Scientist: The target is a DUF4166 domain-containing protein from Chitinimonas, possibly just one domain of it: MPSLYQTALGPEFGQLVPLLQWFHTEVRTVWQGEATVRWSRNPLFRLLVLLARLPKEGEDIAVAVQLFVHDGKEIWQRRFADRPMVSRQYMDADGLCESMGLFSLLLSTEVHEGGLIQHSTQSRWLGISLPTFLALRVMAKEWSERGRMHFDVTIYWGRWELIRYTGWLQPIYSRWLPSNSDSEIYAA

The starting design is a 63-residue minibinder: NEEELYEMFKELGKKDPEAFKPAFFFLFMLYFDNDDDDDDDEGIFKFLLKIFYEVLKELEEEQ

Where do they meet?

Colleague: On a largely hydrophobic surface. The target supplies a helical stretch with Leu44, Phe45, Leu47, Leu48 and Leu51, strands carrying Phe103, Trp125, Trp157 and Trp160, and loop residues such as Leu102, Phe133, Leu134 and Arg159. The binder lays its second helix across this site, while its first and third helices meet the target's helical stretch. All structures and binding outcomes here are computed, not measured. Each variant is compared with the baseline, the best design up to that point.

Scientist: Should I expect Met29 to Lys in the binder to leave binding intact, or change it?

Colleague: Change it, much for the worse, according to the prediction. Met29, on the second helix, rests against the target's Phe103, Trp125 and Trp157. With lysine, the complex has no reliable modelled arrangement, so its contacts can't be described. The likely trouble is the cost of burying a charge among aromatic rings that suit a nonpolar side chain.

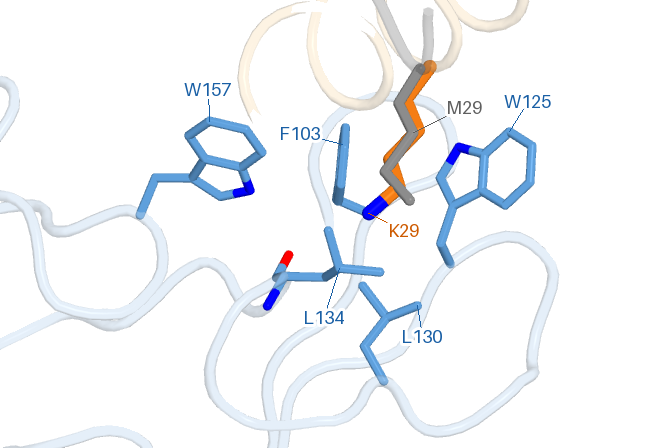
Met29 to Lys near the target's Phe103, Trp125 and Trp157, with the old side chain gray, the new one orange and target residues blue. Only one of the repeated predictions is pictured each time, with dashes for its possible hydrogen bonds; the description keeps to bonds found in a majority of the models.

Scientist: Would the Met29 to Trp variant outcompete the baseline for the target?

Colleague: No, plausibly it would lose. Tryptophan reaches the same target residues as methionine, Phe103, Trp125 and Trp157, but the binder's Phe26 loses touch with Phe103. I infer that the large double ring crowds this spot and disturbs the packing next door. Being hydrophobic is apparently not enough. Methionine stays.

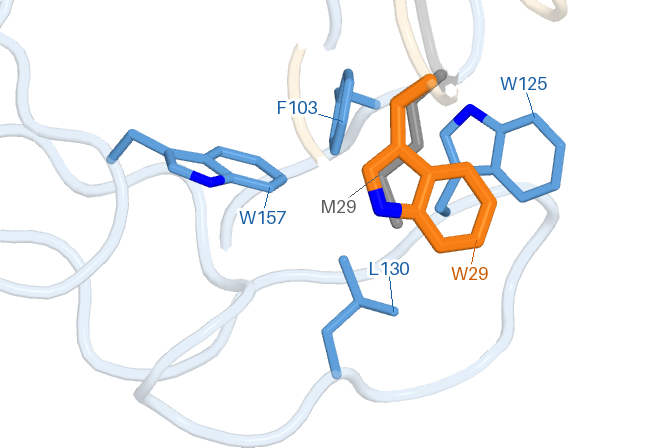
Met29 to Trp beside the target's Phe103, Trp125 and Trp157.

Scientist: I'm thinking about Phe45 to Gln for the binder. Is it worth it?

Colleague: Probably not; binding is predicted to fall. The binder's Phe45, on the third helix, lies against the target's Leu51, which glutamine only grazes. The binder's Phe9 also loses the target's Leu44, and its Phe52 loses the target's Leu47. A polar amide is a poor partner for leucine, and the wider losses suggest that a nonpolar residue here helps seat the flanking helices.

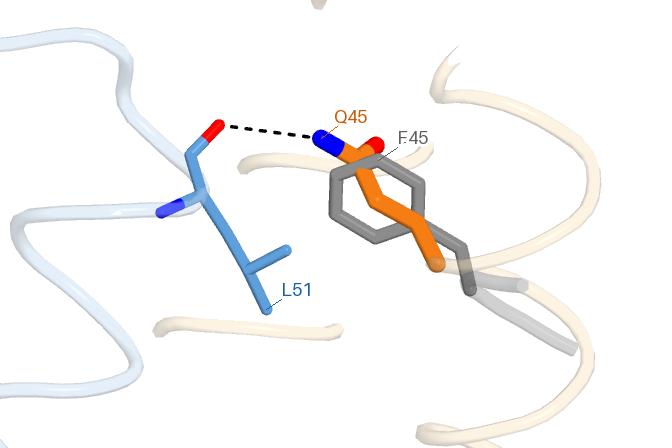
Binder Phe45 to Gln next to the target's Leu51.

Scientist: Would you expect Glu18 to Leu to help this binder engage the target?

Colleague: No, predicted engagement seems unaffected. Glu18, at the start of the second helix, forms a salt bridge with the target's Arg159. Leucine cannot do that, and merely brushes Arg159 and Trp160. The bridge may be worth little because water competes for charges at the edge of an interface. The baseline keeps glutamate.

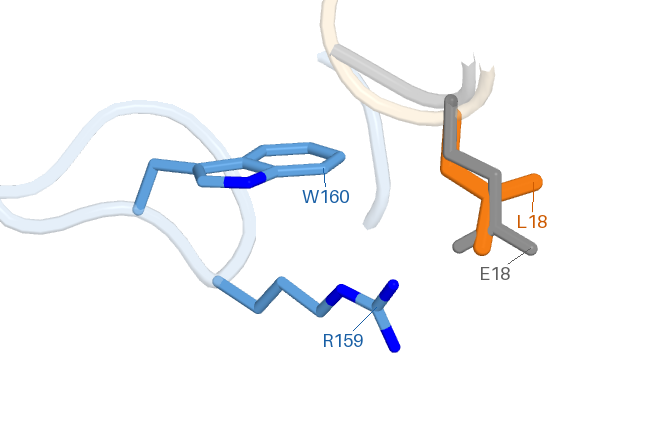
Glu18 to Leu near the target's Arg159 and Trp160.

Scientist: Is binding impaired by Phe26 to Met?

Colleague: Not at all; it's predicted to be enhanced. Phe26 sits midway along the second helix, against the target's Leu48, Phe103, Trp157 and Leu162. Methionine keeps Leu48, Trp157 and Leu162 but gives up Phe103, so added contact doesn't explain the gain. Perhaps a flexible, unbranched chain settles into this space more comfortably than a rigid ring. This variant becomes the baseline.

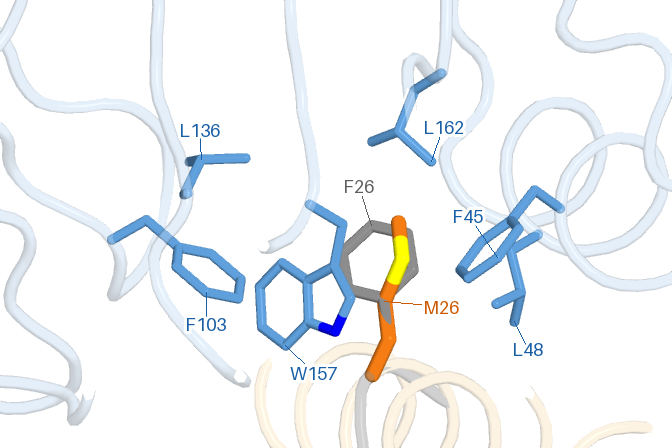
Phe26 to Met among the target's Leu48, Phe103, Trp157 and Leu162.

Scientist: Tell me whether Glu18 to Asp affects how the binder binds the target.

Colleague: It doesn't appear to, in the prediction. Aspartate keeps the negative charge on a shorter arm, losing the salt bridge to the target's Arg159 and making only glancing contact with Trp160. Together with the leucine result, this suggests the bridge is dispensable. Glu18 remains.

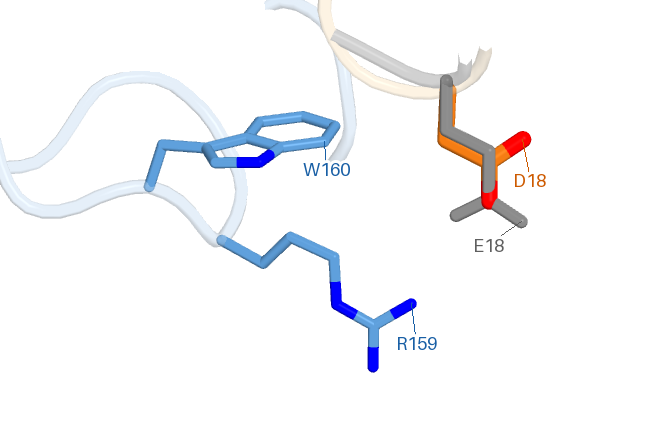
Glu18 to Asp, shown with the target's Arg159 and Trp160.

Scientist: Should I expect the binder's Phe45 to Leu to leave binding intact, or change it?

Colleague: The prediction is that it leaves it intact. Leucine covers the target's Leu51, as phenylalanine does. Elsewhere, the binder's Met29 picks up the target's Leu130, while its Phe9 loses the target's Leu44. Since glutamine fares worse and leucine holds level, the position seems to need nonpolar bulk, though not necessarily a ring. With no gain, phenylalanine stays.

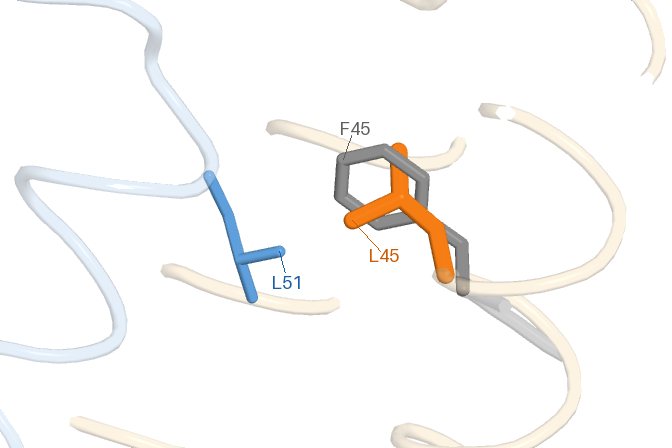
Binder Phe45 to Leu beside the target's Leu51.

Scientist: Would the Pro22 to Ala variant outcompete the baseline?

Colleague: Yes, plausibly it would. At this spot early in the second helix, both residues make a backbone hydrogen bond to the target's Trp157 and nestle against Trp160. The differences lie nearby. The binder's Glu18 now leans on Trp160 and its Phe25 gains the target's Phe133, while its Asp16 loses a hydrogen bond to Asn42 and its Ala23 loses the target's Phe45. Alanine is small and favors a helix, so it may let this turn settle better than proline's ring does. Ala22 joins Met26 in the baseline.

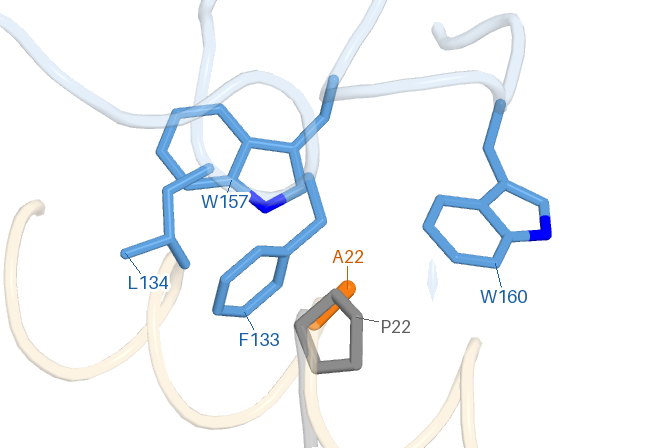
Pro22 to Ala with the target's Phe133, Trp157 and Trp160.

Scientist: What about Met29 to Phe? Is that worth making?

Colleague: Not for binding; no change is expected. In this baseline Met29 touches the target's Phe103, Trp125, Leu134 and Trp157, and phenylalanine does likewise. Contact with the target's Phe45 passes from the binder's Ala19 to its Ala23. The pocket seems to accept a single ring, whereas tryptophan, judged against an earlier baseline, may be too large. Methionine is retained.

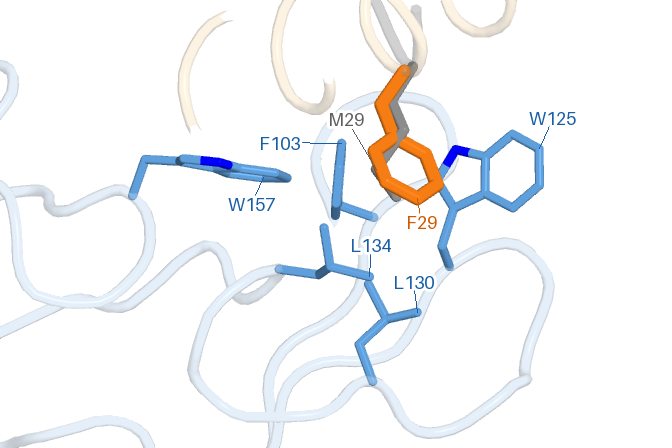
Met29 to Phe among the target's Phe103, Trp125, Leu134 and Trp157.

Scientist: Would you expect Asp37 to Glu to help the binder engage?

Colleague: No, engagement looks unaffected in the model. Position 37 lies in the acidic loop between the binder's second and third helices, and neither residue makes lasting contact with the target. A slightly longer side chain of the same charge presumably has little to alter there, and the baseline stands.

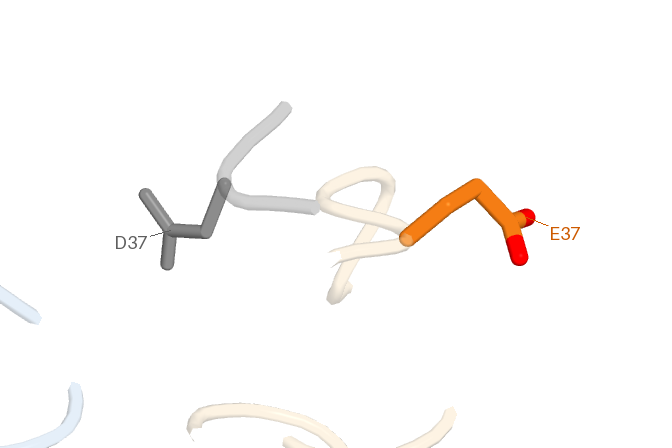
Asp37 to Glu, with the old binder laid onto the new pose and no target residue close enough to be drawn.

Scientist: Is binding impaired by Asp33 to Glu?

Colleague: No, it's predicted to be preserved. Asp33, at the far end of the second helix, sits against the target's Gly101 and Leu102 and hydrogen-bonds to the backbone of Leu102. Glutamate does all this and also reaches Phe103, with no evident benefit. Either carboxylate seems able to serve the loop's backbone. Aspartate stays.

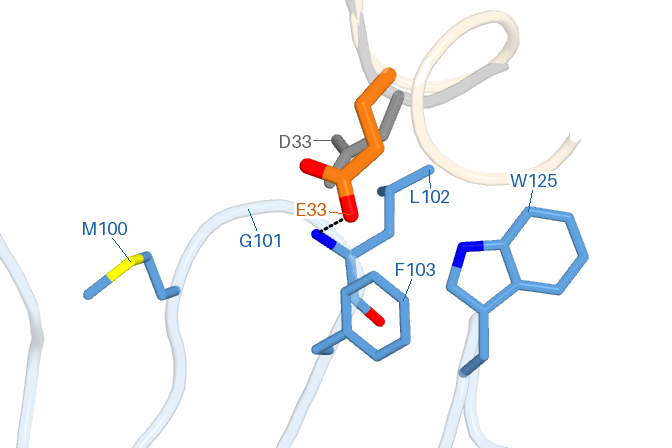
Asp33 to Glu beside the target's Gly101, Leu102 and Phe103.

Scientist: Tell me whether Ala22 to Ile affects binding.

Colleague: It seems to: predicted binding weakens sharply. Isoleucine presses against the target's Phe133, Trp157 and Trp160, but the backbone hydrogen bond that alanine makes to Trp157 is gone, and the binder's Phe25 loses Phe133. The bulky, branched side chain probably props the helix away from the target. Proline and alanine, both compact, allow that bond. Alanine is kept.

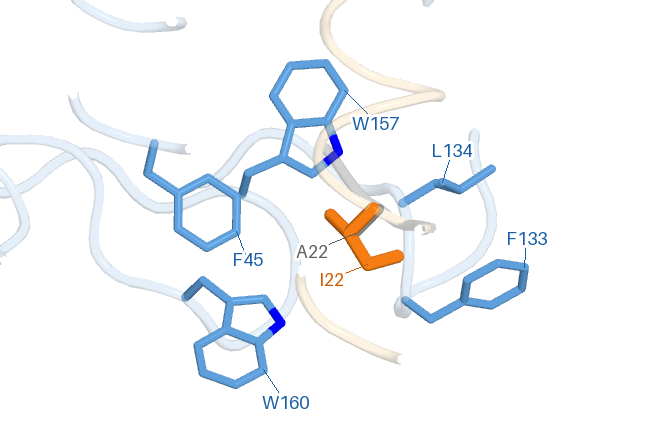
Ala22 to Ile near the target's Phe133, Trp157 and Trp160.

Scientist: Should I expect the binder's Ile44 to Val to leave binding intact, or change it?

Colleague: It should leave it intact. This third-helix position only skims the target's Leu51 with either residue, so trimming a carbon probably costs little. The binder's Phe25 loses the target's Phe133 here too, which suggests that this loss alone doesn't explain the drop with Ile22. The replacement isn't carried forward.

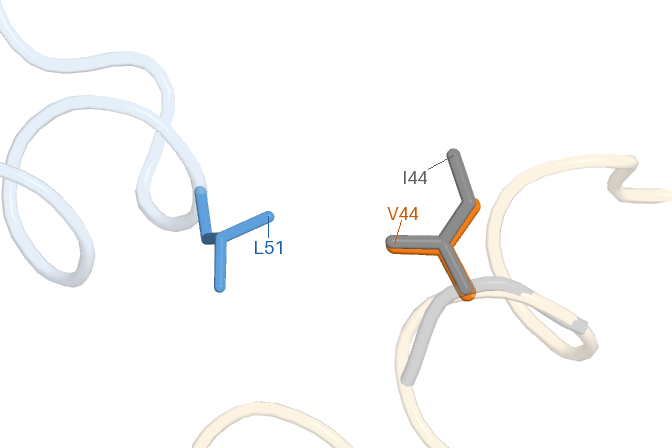
Binder Ile44 to Val near the target's Leu51.

Scientist: Would the Leu27 to Ile variant outcompete the baseline?

Colleague: Plausibly not; they look evenly matched. Leu27, on the second helix, meets the target's Leu48, and isoleucine meets both Leu48 and Leu51. The binder's Ala23 shifts from the target's Leu44 to Leu48, its Leu30 gains Leu51, and its Phe52 gains Leu47. These extra contacts bring no predicted advantage, perhaps because they only rearrange an already adequate hydrophobic fit. Leucine remains.

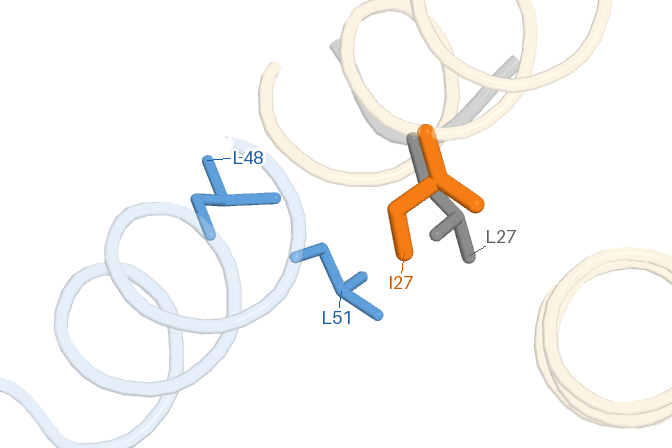
Leu27 to Ile beside the target's Leu48 and Leu51.

Scientist: I'm considering Leu12 to Met. Is it worthwhile?

Colleague: Not for binding, where no change is predicted. Both residues, on the first helix, cover the target's Pro43 and Leu44, although the binder's Leu48 slips off the target's Leu47 in the variant. Nonpolar chains of similar size appear interchangeable here, so the baseline is unchanged.

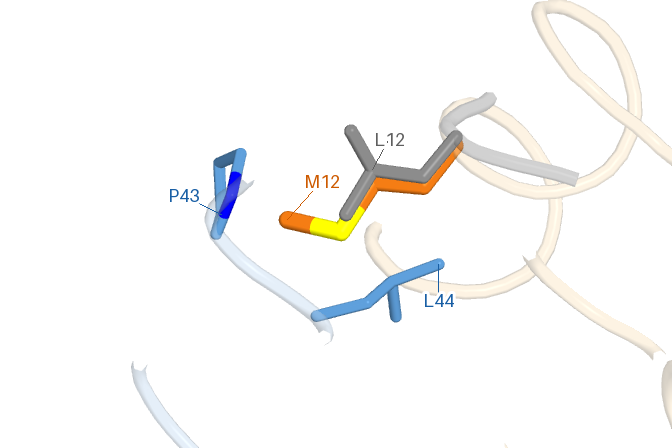
Leu12 to Met against the target's Pro43 and Leu44.

Scientist: Would you expect the binder's Leu48 to Phe to help it engage the target?

Colleague: No, modelled engagement is about the same. This third-helix leucine touches the target's Leu47 and Leu51, while phenylalanine keeps only Leu47. The larger ring may make up for the lost contact, though the contacts don't settle that. Leucine stays.

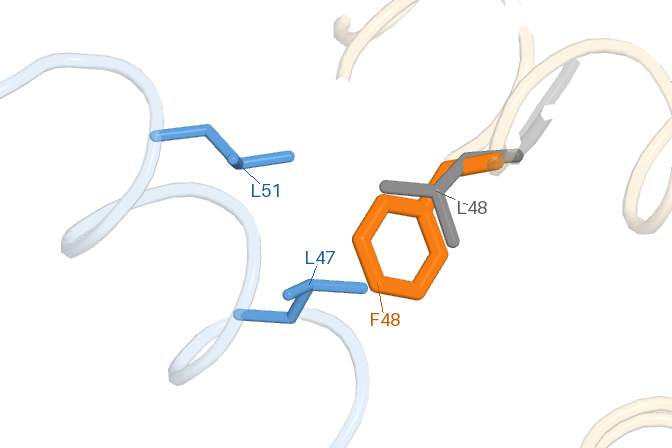
Binder Leu48 to Phe with the target's Leu47 and Leu51.

Scientist: Which design comes out best overall?

Colleague: The one carrying Phe26 to Met and Pro22 to Ala. It has a confidently modelled interface and is predicted to bind better than the starting design. Its sequence is: NEEELYEMFKELGKKDPEAFKAAFFMLFMLYFDNDDDDDDDEGIFKFLLKIFYEVLKELEEEQ

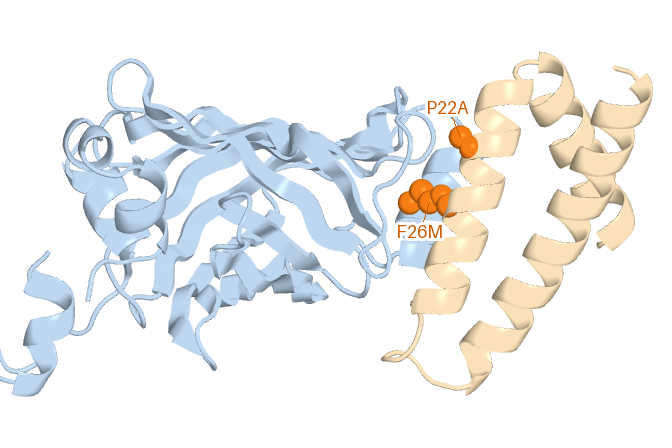
The whole final complex, with the target pale blue, the binder pale orange and the side chains at Pro22 to Ala and Phe26 to Met as orange spheres.

Scientist: So what does this target want from a binder?

Colleague: The predictions favor a closely fitted hydrophobic helix, with binder positions 22, 26 and 29 at its heart. Position 22 does best with alanine, small enough to allow the backbone hydrogen bond to the target's Trp157. Position 26 prefers flexible methionine to phenylalanine. Position 29 takes methionine or phenylalanine against the target's Phe103, Trp125 and Trp157. On the third helix, binder position 45 wants phenylalanine or leucine over the target's Leu51.

Similar side chains are tolerated at binder positions 12, 27, 33, 37, 44 and 48, and the salt bridge from position 18 looks optional. The predictions argue against branched bulk at 22, a charge or an oversized ring at 29, and a polar side chain at 45. Extra contacts alone are no sign of better predicted binding; what seems to count is how well each side chain fits.